Changes to a minibinder against a bacterial DUF302 protein

Target, a DUF302 domain-containing protein: MTGGSSTMAPHSDRGIIDERSRHSVEQTVQSLTALLHAKGVTLFALVDHSGEAAKIGMTMPPTKLLIFGNPKAGTPLMLAAPSVAIDLPLKILVWEDARGRTWLSYNSPAYLQERHGVPQALLPNIAVVETLARAAGE

Starting binder, 70 residues: MSEEEELTENQIELAEFLRKNPEMIEHIAKLLAKVYRADGDDVSEEDVKELLKAIVRQVKRYLKDAEAAQ

The two are predicted to dock like this:
């Protein structure tokens, strides 16, 4: 299984952590982006899935994927467990479900560790995704 | 030069966001303090708030100096 997962509903039993946000998708993305900048983490891309759908006349709830990282954290991971590169850079999906609730979803550090054999000493290099997601939803 | 003389691209982006949205400074400082403390840093929300205010002042001064040079 690749690291990709469904974007529809919370999937905590599939290596995905879903965090509830107290804010809209737009506000959550703003907070997450500000936190990334403050931590000196590069935002490589923002994939606006709902915006891309709108460009071709299709409607879906707000759904945005932030892809971010830095080589200082990622390089030791890839040297120790080369296959982890398929799941890097780290990413957080910010999305609205059918009931209007906002979520942040990401690959759990434990899932990435087990999948790629990431040494325990390097788990802090990926655990930052969880810290950022929890903070951005508050 | 310290951080005061040359802001990183990330710091400039953050400062511009906060300059345009000053009501967000307290909220972002609260969130960021939690992130820094999770990393083991001994910082308060007030410390982070003052840091954010400082980078905003630096960007404001840069813009003011650029206008005066015209």
């Amino acid at each position: 299984m690749t690291g990709g997962s469904s974007t529809m509903a919370p999937h905590s039993d599939r290596g995905i952590i879903d965090e509830r946000s107290r804010h809209s998708v737009e506000q959550t993305v703003q907070s997450l982006t500000a936190l990334l900048h403050a931590k000196g983490v590069t935002l490589f891309a923002l994939v606006d899935h709902s915006g891309e759908a709108a460009k071709i006349g299709m409607t879906m709830p707000p759904t945005k994927l932030l892809i971010f990282g830095n080589p200082k954290a990622g390089t030791p991971l890839m040297l120790a467990a080369p296959s982890v590169a398929i799941d890097l850079p780290l990413k957080i999906l910010v999305w609205e479900d059918a009931r209007g609730r906002t979520w942040l979803s990401y690959n759990s550090p434990a899932y990435l560790q087990e999948r790629h054999g990431v040494p325990q000493a390097l788990l802090p290099n990926i655990a930052v995704v969880e810290t950022l997601a929890r903070a951005a939803g508050e | 030069m310290s951080e005061e003389e040359e802001l990183t691209e990330n710091q400039i982006e953050l400062a511009e966001f906060l300059r345009k949205n000053p009501e967000m400074i307290e909220h972002i400082a609260k969130l960021l303090a939690k992130v820094y403390r999770a990393d083991g840093d001994d910082v308060s929300e007030e410390d982070v708030k003052e840091l954010l205010k400082a980078i905003v002042r630096q960007v404001k001064r840069y813009l003011k100096d650029a206008e005066a040079a015209q």

The site is mostly helical, taking in the target's Q30 to K39, the loop just beyond, and T131, A135 and E138 near its C-terminus. The binder meets it with its first two helices. All structures and changes in binding here are computed, not measured. Each round is compared with the baseline, the best design so far.

1. E13->L/Y36->N. Binder E13 lies against target H37, while Y36 rests on target K39 and hydrogen-bonds to the backbone of target A38. The predicted effect on binding is favorable, and this becomes the baseline. L13 keeps the H37 contact, and N36 hydrogen-bonds to K39. Leucine may suit the histidine ring better, and asparagine the lysine's amine, but either could account for the gain.

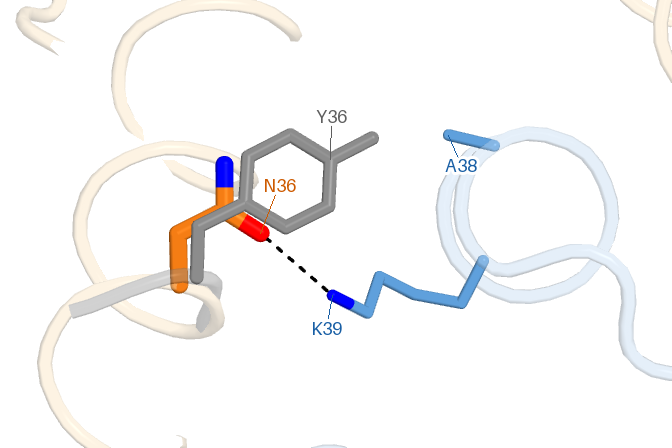
Y36->N beside target A38 and K39, with the old side chain gray, the new one orange and target residues blue. Here and below, any dashes link polar atoms that lie close in one sampled model; the text follows the consensus of the predictions, so the two can differ.

2. N10->F/L31->H. Binder N10 hydrogen-bonds to target H37 and touches G40, while L31 sits against target L35, A135 and E138. The change is predicted to hurt binding badly, and the complex cannot be modelled with confidence. Phenylalanine may be too bulky beside the loop, or histidine too polar for a largely nonpolar patch.

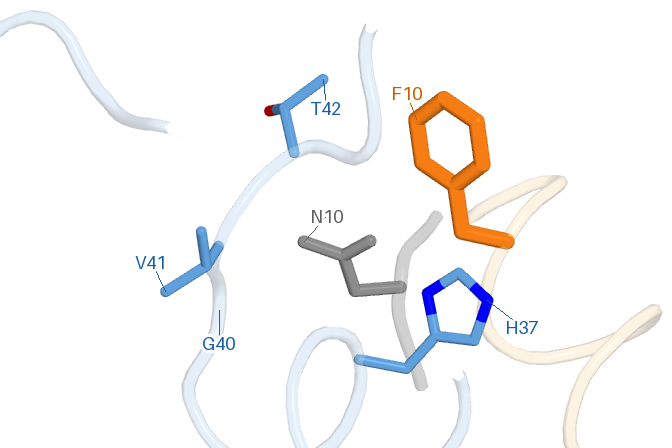
N10->F, laid onto the baseline pose, near target H37, G40, V41 and T42.

3. F17->M/D41->E. Binder F17 covers target Q30 and A34, and D41, in a loop, has no lasting target contact. The predicted grip tightens, and both changes are carried forward. M17 adds target T33, while E41 just grazes target K39. Binder L14 also picks up target H37, and binder M24 reaches target Q30. Flexible methionine may let the helices settle together, though it is not tested alone.

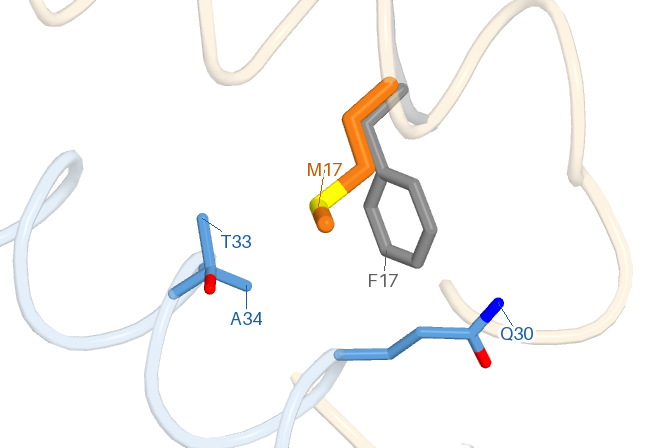
F17->M beside target Q30, T33 and A34.

4. I28->E/L32->V. On the binder's second helix, I28 contacts target S31 and A34, and L32 contacts target L35, A38 and K39. This variant sharply reduces predicted affinity, and no reliable pose emerges. Glutamate would put a charge in the middle of the interface, and valine may fall short of the surface leucine fills.

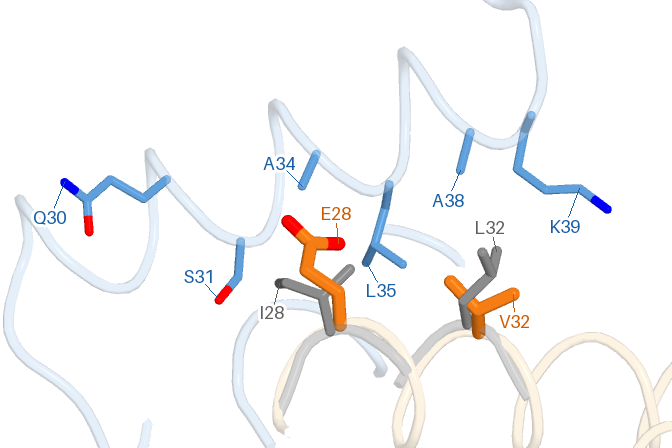
I28->E/L32->V, laid onto the baseline pose, with target S31, A34, L35, A38 and K39.

5. N10->K/M17->W. Binder N10 sits at target H37 and G40, and M17 spans target Q30, T33 and A34. The computed verdict is a large loss. The binder's placement becomes uncertain, so I can only infer that lysine fits poorly in asparagine's place, or that tryptophan holds the helices apart.

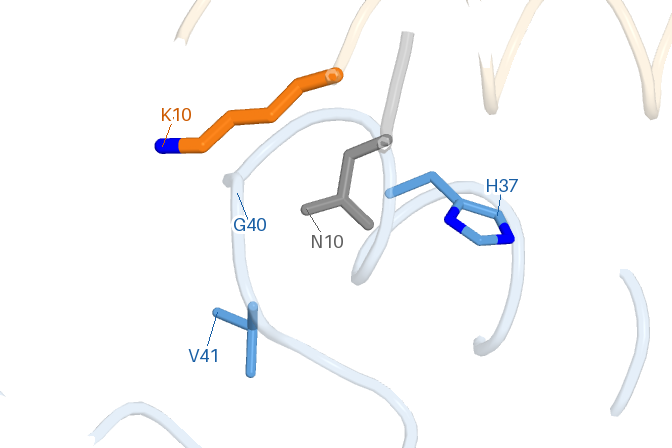
N10->K near target H37, G40 and V41.

6. L13->N/D39->S. Binder L13 leans on target H37, and binder D39 forms a salt bridge with target K39. The variant is expected to bind less strongly. N13 still meets H37, but binder L14 loses it, and S39 finds no steady partner. The missing charge pair is a plausible cause, as is poorer nonpolar cover for the histidine.

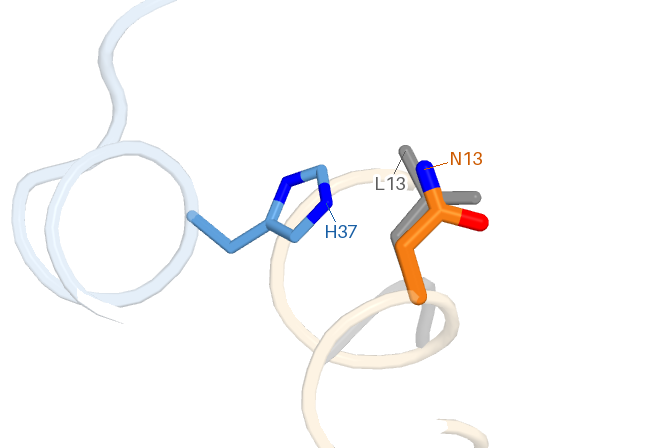
L13->N beside target H37.

7. L13->M/L31->I. Binder L13 touches target H37, and L31 touches target L35, A135 and E138. The effect on predicted binding is about neutral, so the baseline stands. M13 retains H37, and I31 retains L35 and A135 but not E138. Both positions seem to accept another nonpolar side chain of similar size.

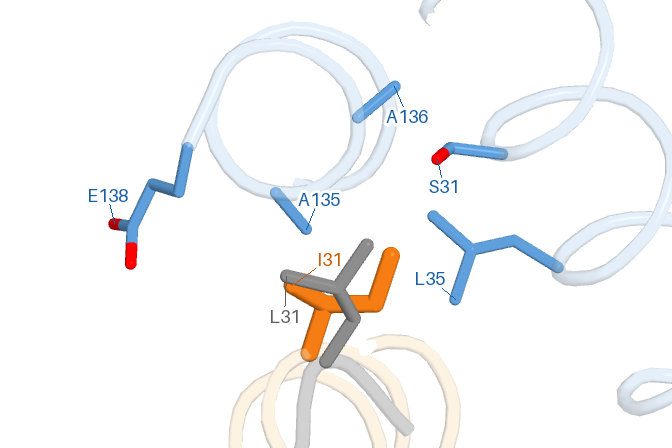
L31->I among target S31, L35, A135, A136 and E138.

8. H27->K/N36->W. In the baseline, binder H27 hydrogen-bonds to the backbone of target E138, and N36 to target K39. The change greatly weakens modelled binding. K27 bonds instead to target H23 and S31, W36 lies on target A38, and binder L31 comes away from target L35 and E138. The new contacts apparently do not make up for two lost hydrogen bonds and looser packing.

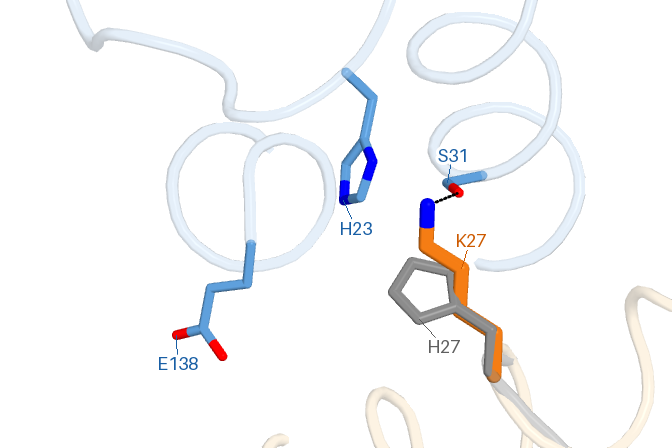
H27->K with target H23, S31 and E138.

9. L13->F/L31->P. Binder L13 rests on target H37, and L31 fills the space by target L35, A135 and E138. The predicted hold loosens considerably. F13 reaches target T33 as well as H37, binder H27 meets target H23, and binder E41 pairs with target K39, but P31 keeps only A135. Proline lacks a backbone NH and probably disturbs the helix, though the ring at 13 may also cost something.

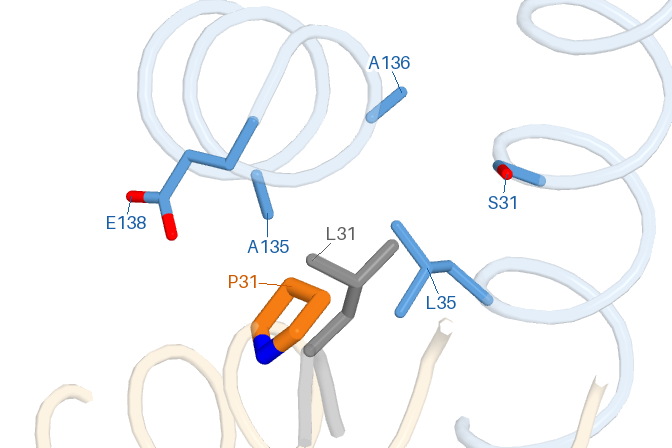
L31->P among target S31, L35, A135, A136 and E138.

10. L13->Y/M17->F. Binder L13 contacts target H37, and M17, one turn along, contacts target Q30, T33 and A34. Predicted affinity falls steeply. Y13 takes over T33, which F17 does not reach, and the contacts of binder L14 with target H37 and binder M24 with target Q30 disappear. Both arrived with methionine in round 3, consistent with a ring at 17 keeping the surfaces apart. Tyrosine may add to the crowding.

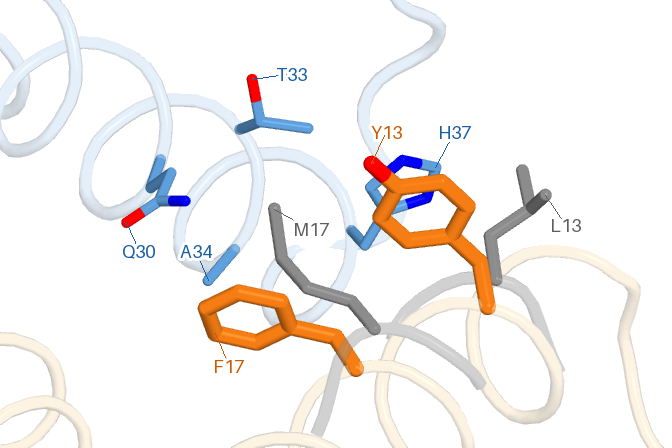
L13->Y/M17->F along target Q30, T33, A34 and H37.

11. L14->V/M24->L. Binder L14 nestles among target A34, H37 and A38, and M24 touches target Q30. The prediction is a heavy loss, with no trustworthy bound structure. Both replacements are nonpolar but shorter, so they may fail to reach, particularly across from small alanines.

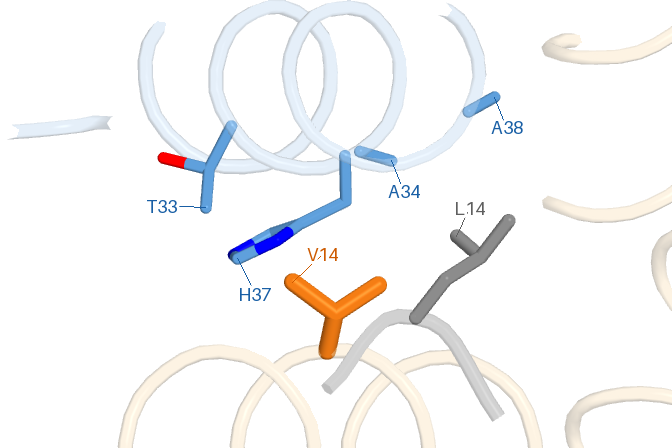
L14->V facing target T33, A34, H37 and A38.

12. I28->V/L31->R. Binder I28 meets target S31 and A34, and L31 meets target L35, A135 and E138. The variant is predicted to bind far less strongly. V28 keeps only A34. R31 hydrogen-bonds to target H23 and the backbone of A135 and E138 but leaves L35, and binder H27 loses its bond to E138. Added polar contacts seem a poor exchange for nonpolar packing here.

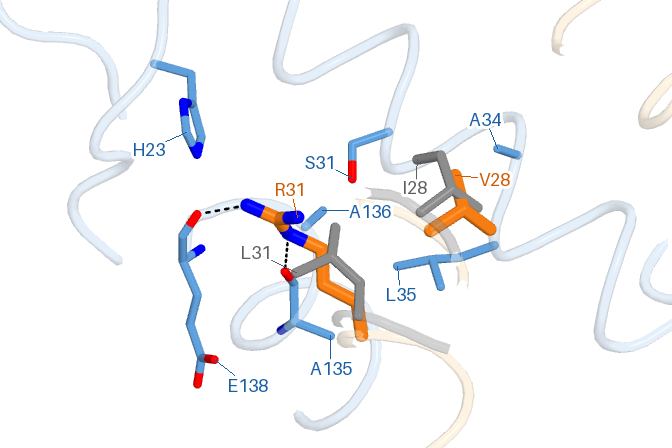
I28->V/L31->R with target H23, S31, A34, L35, A135 and E138.

13. D39->E/L51->W. Binder D39 pairs with target K39, while L51, on the third helix, has no consistent target contact. The computed effect is favorable, giving a new baseline. E39 preserves the salt bridge, and W51 stays off the target, so the contacts do not explain the gain. Glutamate's reach or helix preference might help, or tryptophan might steady the binder's fold.

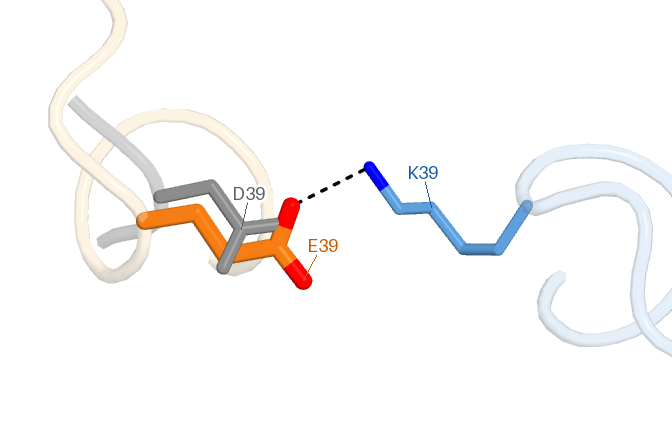
D39->E beside target K39.

14. L13->Y/M17->Y. Binder L13 covers target H37, and M17 covers target Q30, T33 and A34. The change is severely harmful to predicted binding, leaving the pose unresolved. As in round 10, two rings on successive turns may be more than this face can accommodate.

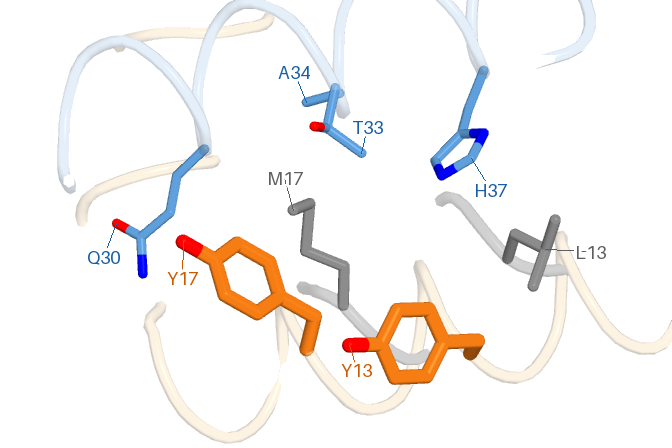
L13->Y/M17->Y, laid onto the baseline pose, along target Q30, T33, A34 and H37.

15. E6->R/N10->G. Binder E6, in a loop, makes no steady target contact, and N10 now lies against target H37 and G40 without its earlier hydrogen bond. The modelled grip is much looser, and no convincing complex results. Glycine removes the contacting side chain and tends to destabilize helices, although the charge reversal at 6 could also matter.

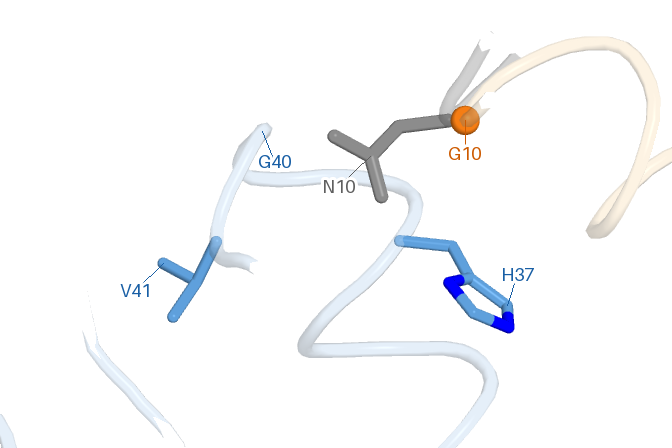
N10->G, laid onto the baseline pose, near target H37, G40 and V41.

16. L13->F/L14->I. Binder L13 touches target H37, and L14 in this baseline touches target A34 and A38. Predicted affinity drops markedly. I14 keeps both alanines, F13 adds target T33, and binder V35 gains target L35. However, binder M17 loses T33 and binder N10 loses target G40. The ring may displace methionine, or isoleucine's branching may shift the helix.

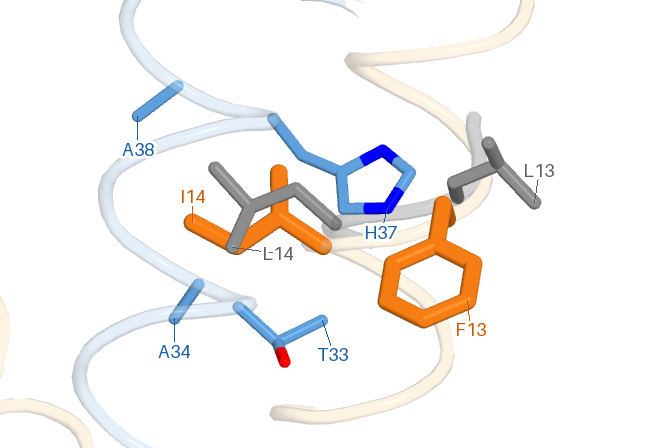
L13->F/L14->I along target T33, A34, H37 and A38.

The best design comes from round 13 and carries E13->L/F17->M/Y36->N/D39->E/D41->E/L51->W. It is predicted to bind far better than the start, with a confidently modelled interface.

Final binder: MSEEEELTENQILLAEMLRKNPEMIEHIAKLLAKVNRAEGEDVSEEDVKEWLKAIVRQVKRYLKDAEAAQ

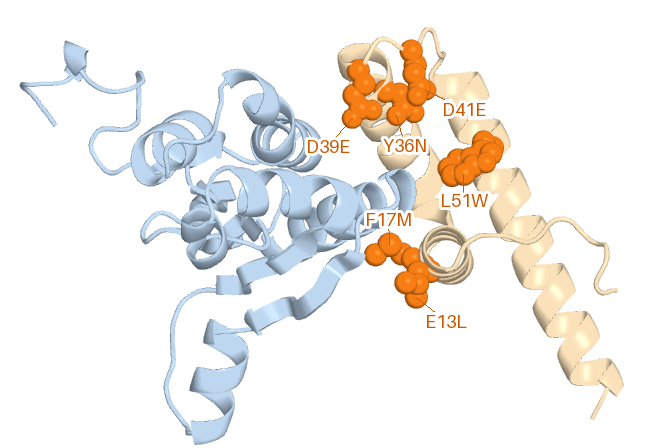
The final complex, with the target pale blue, the binder pale orange and side chains that differ from the start as orange spheres.

The predictions favor a medium-sized aliphatic face against the target's helix. Binder L14, I28 and L32 cover target A34, L35 and A38, with M17 and M24 toward target Q30. Binder position 13 takes leucine or methionine against target H37, and position 31 takes leucine or isoleucine against target L35 and A135. Around this core, the favored design keeps binder N10 by target H37 and G40, V35 by target K39 and T131, and K34 paired with target E138. It offers target K39 both a hydrogen bond from binder N36 and an acid at binder position 39.

Since every round pairs two changes, the preferences at single positions remain inferences. With that caution, the predictions argue against rings at binder positions 13 and 17, shorter side chains at 14, 28 and 32, polar or charged residues at 28 and 31, proline or glycine in the contacting helices, and giving up the polar partners of target K39.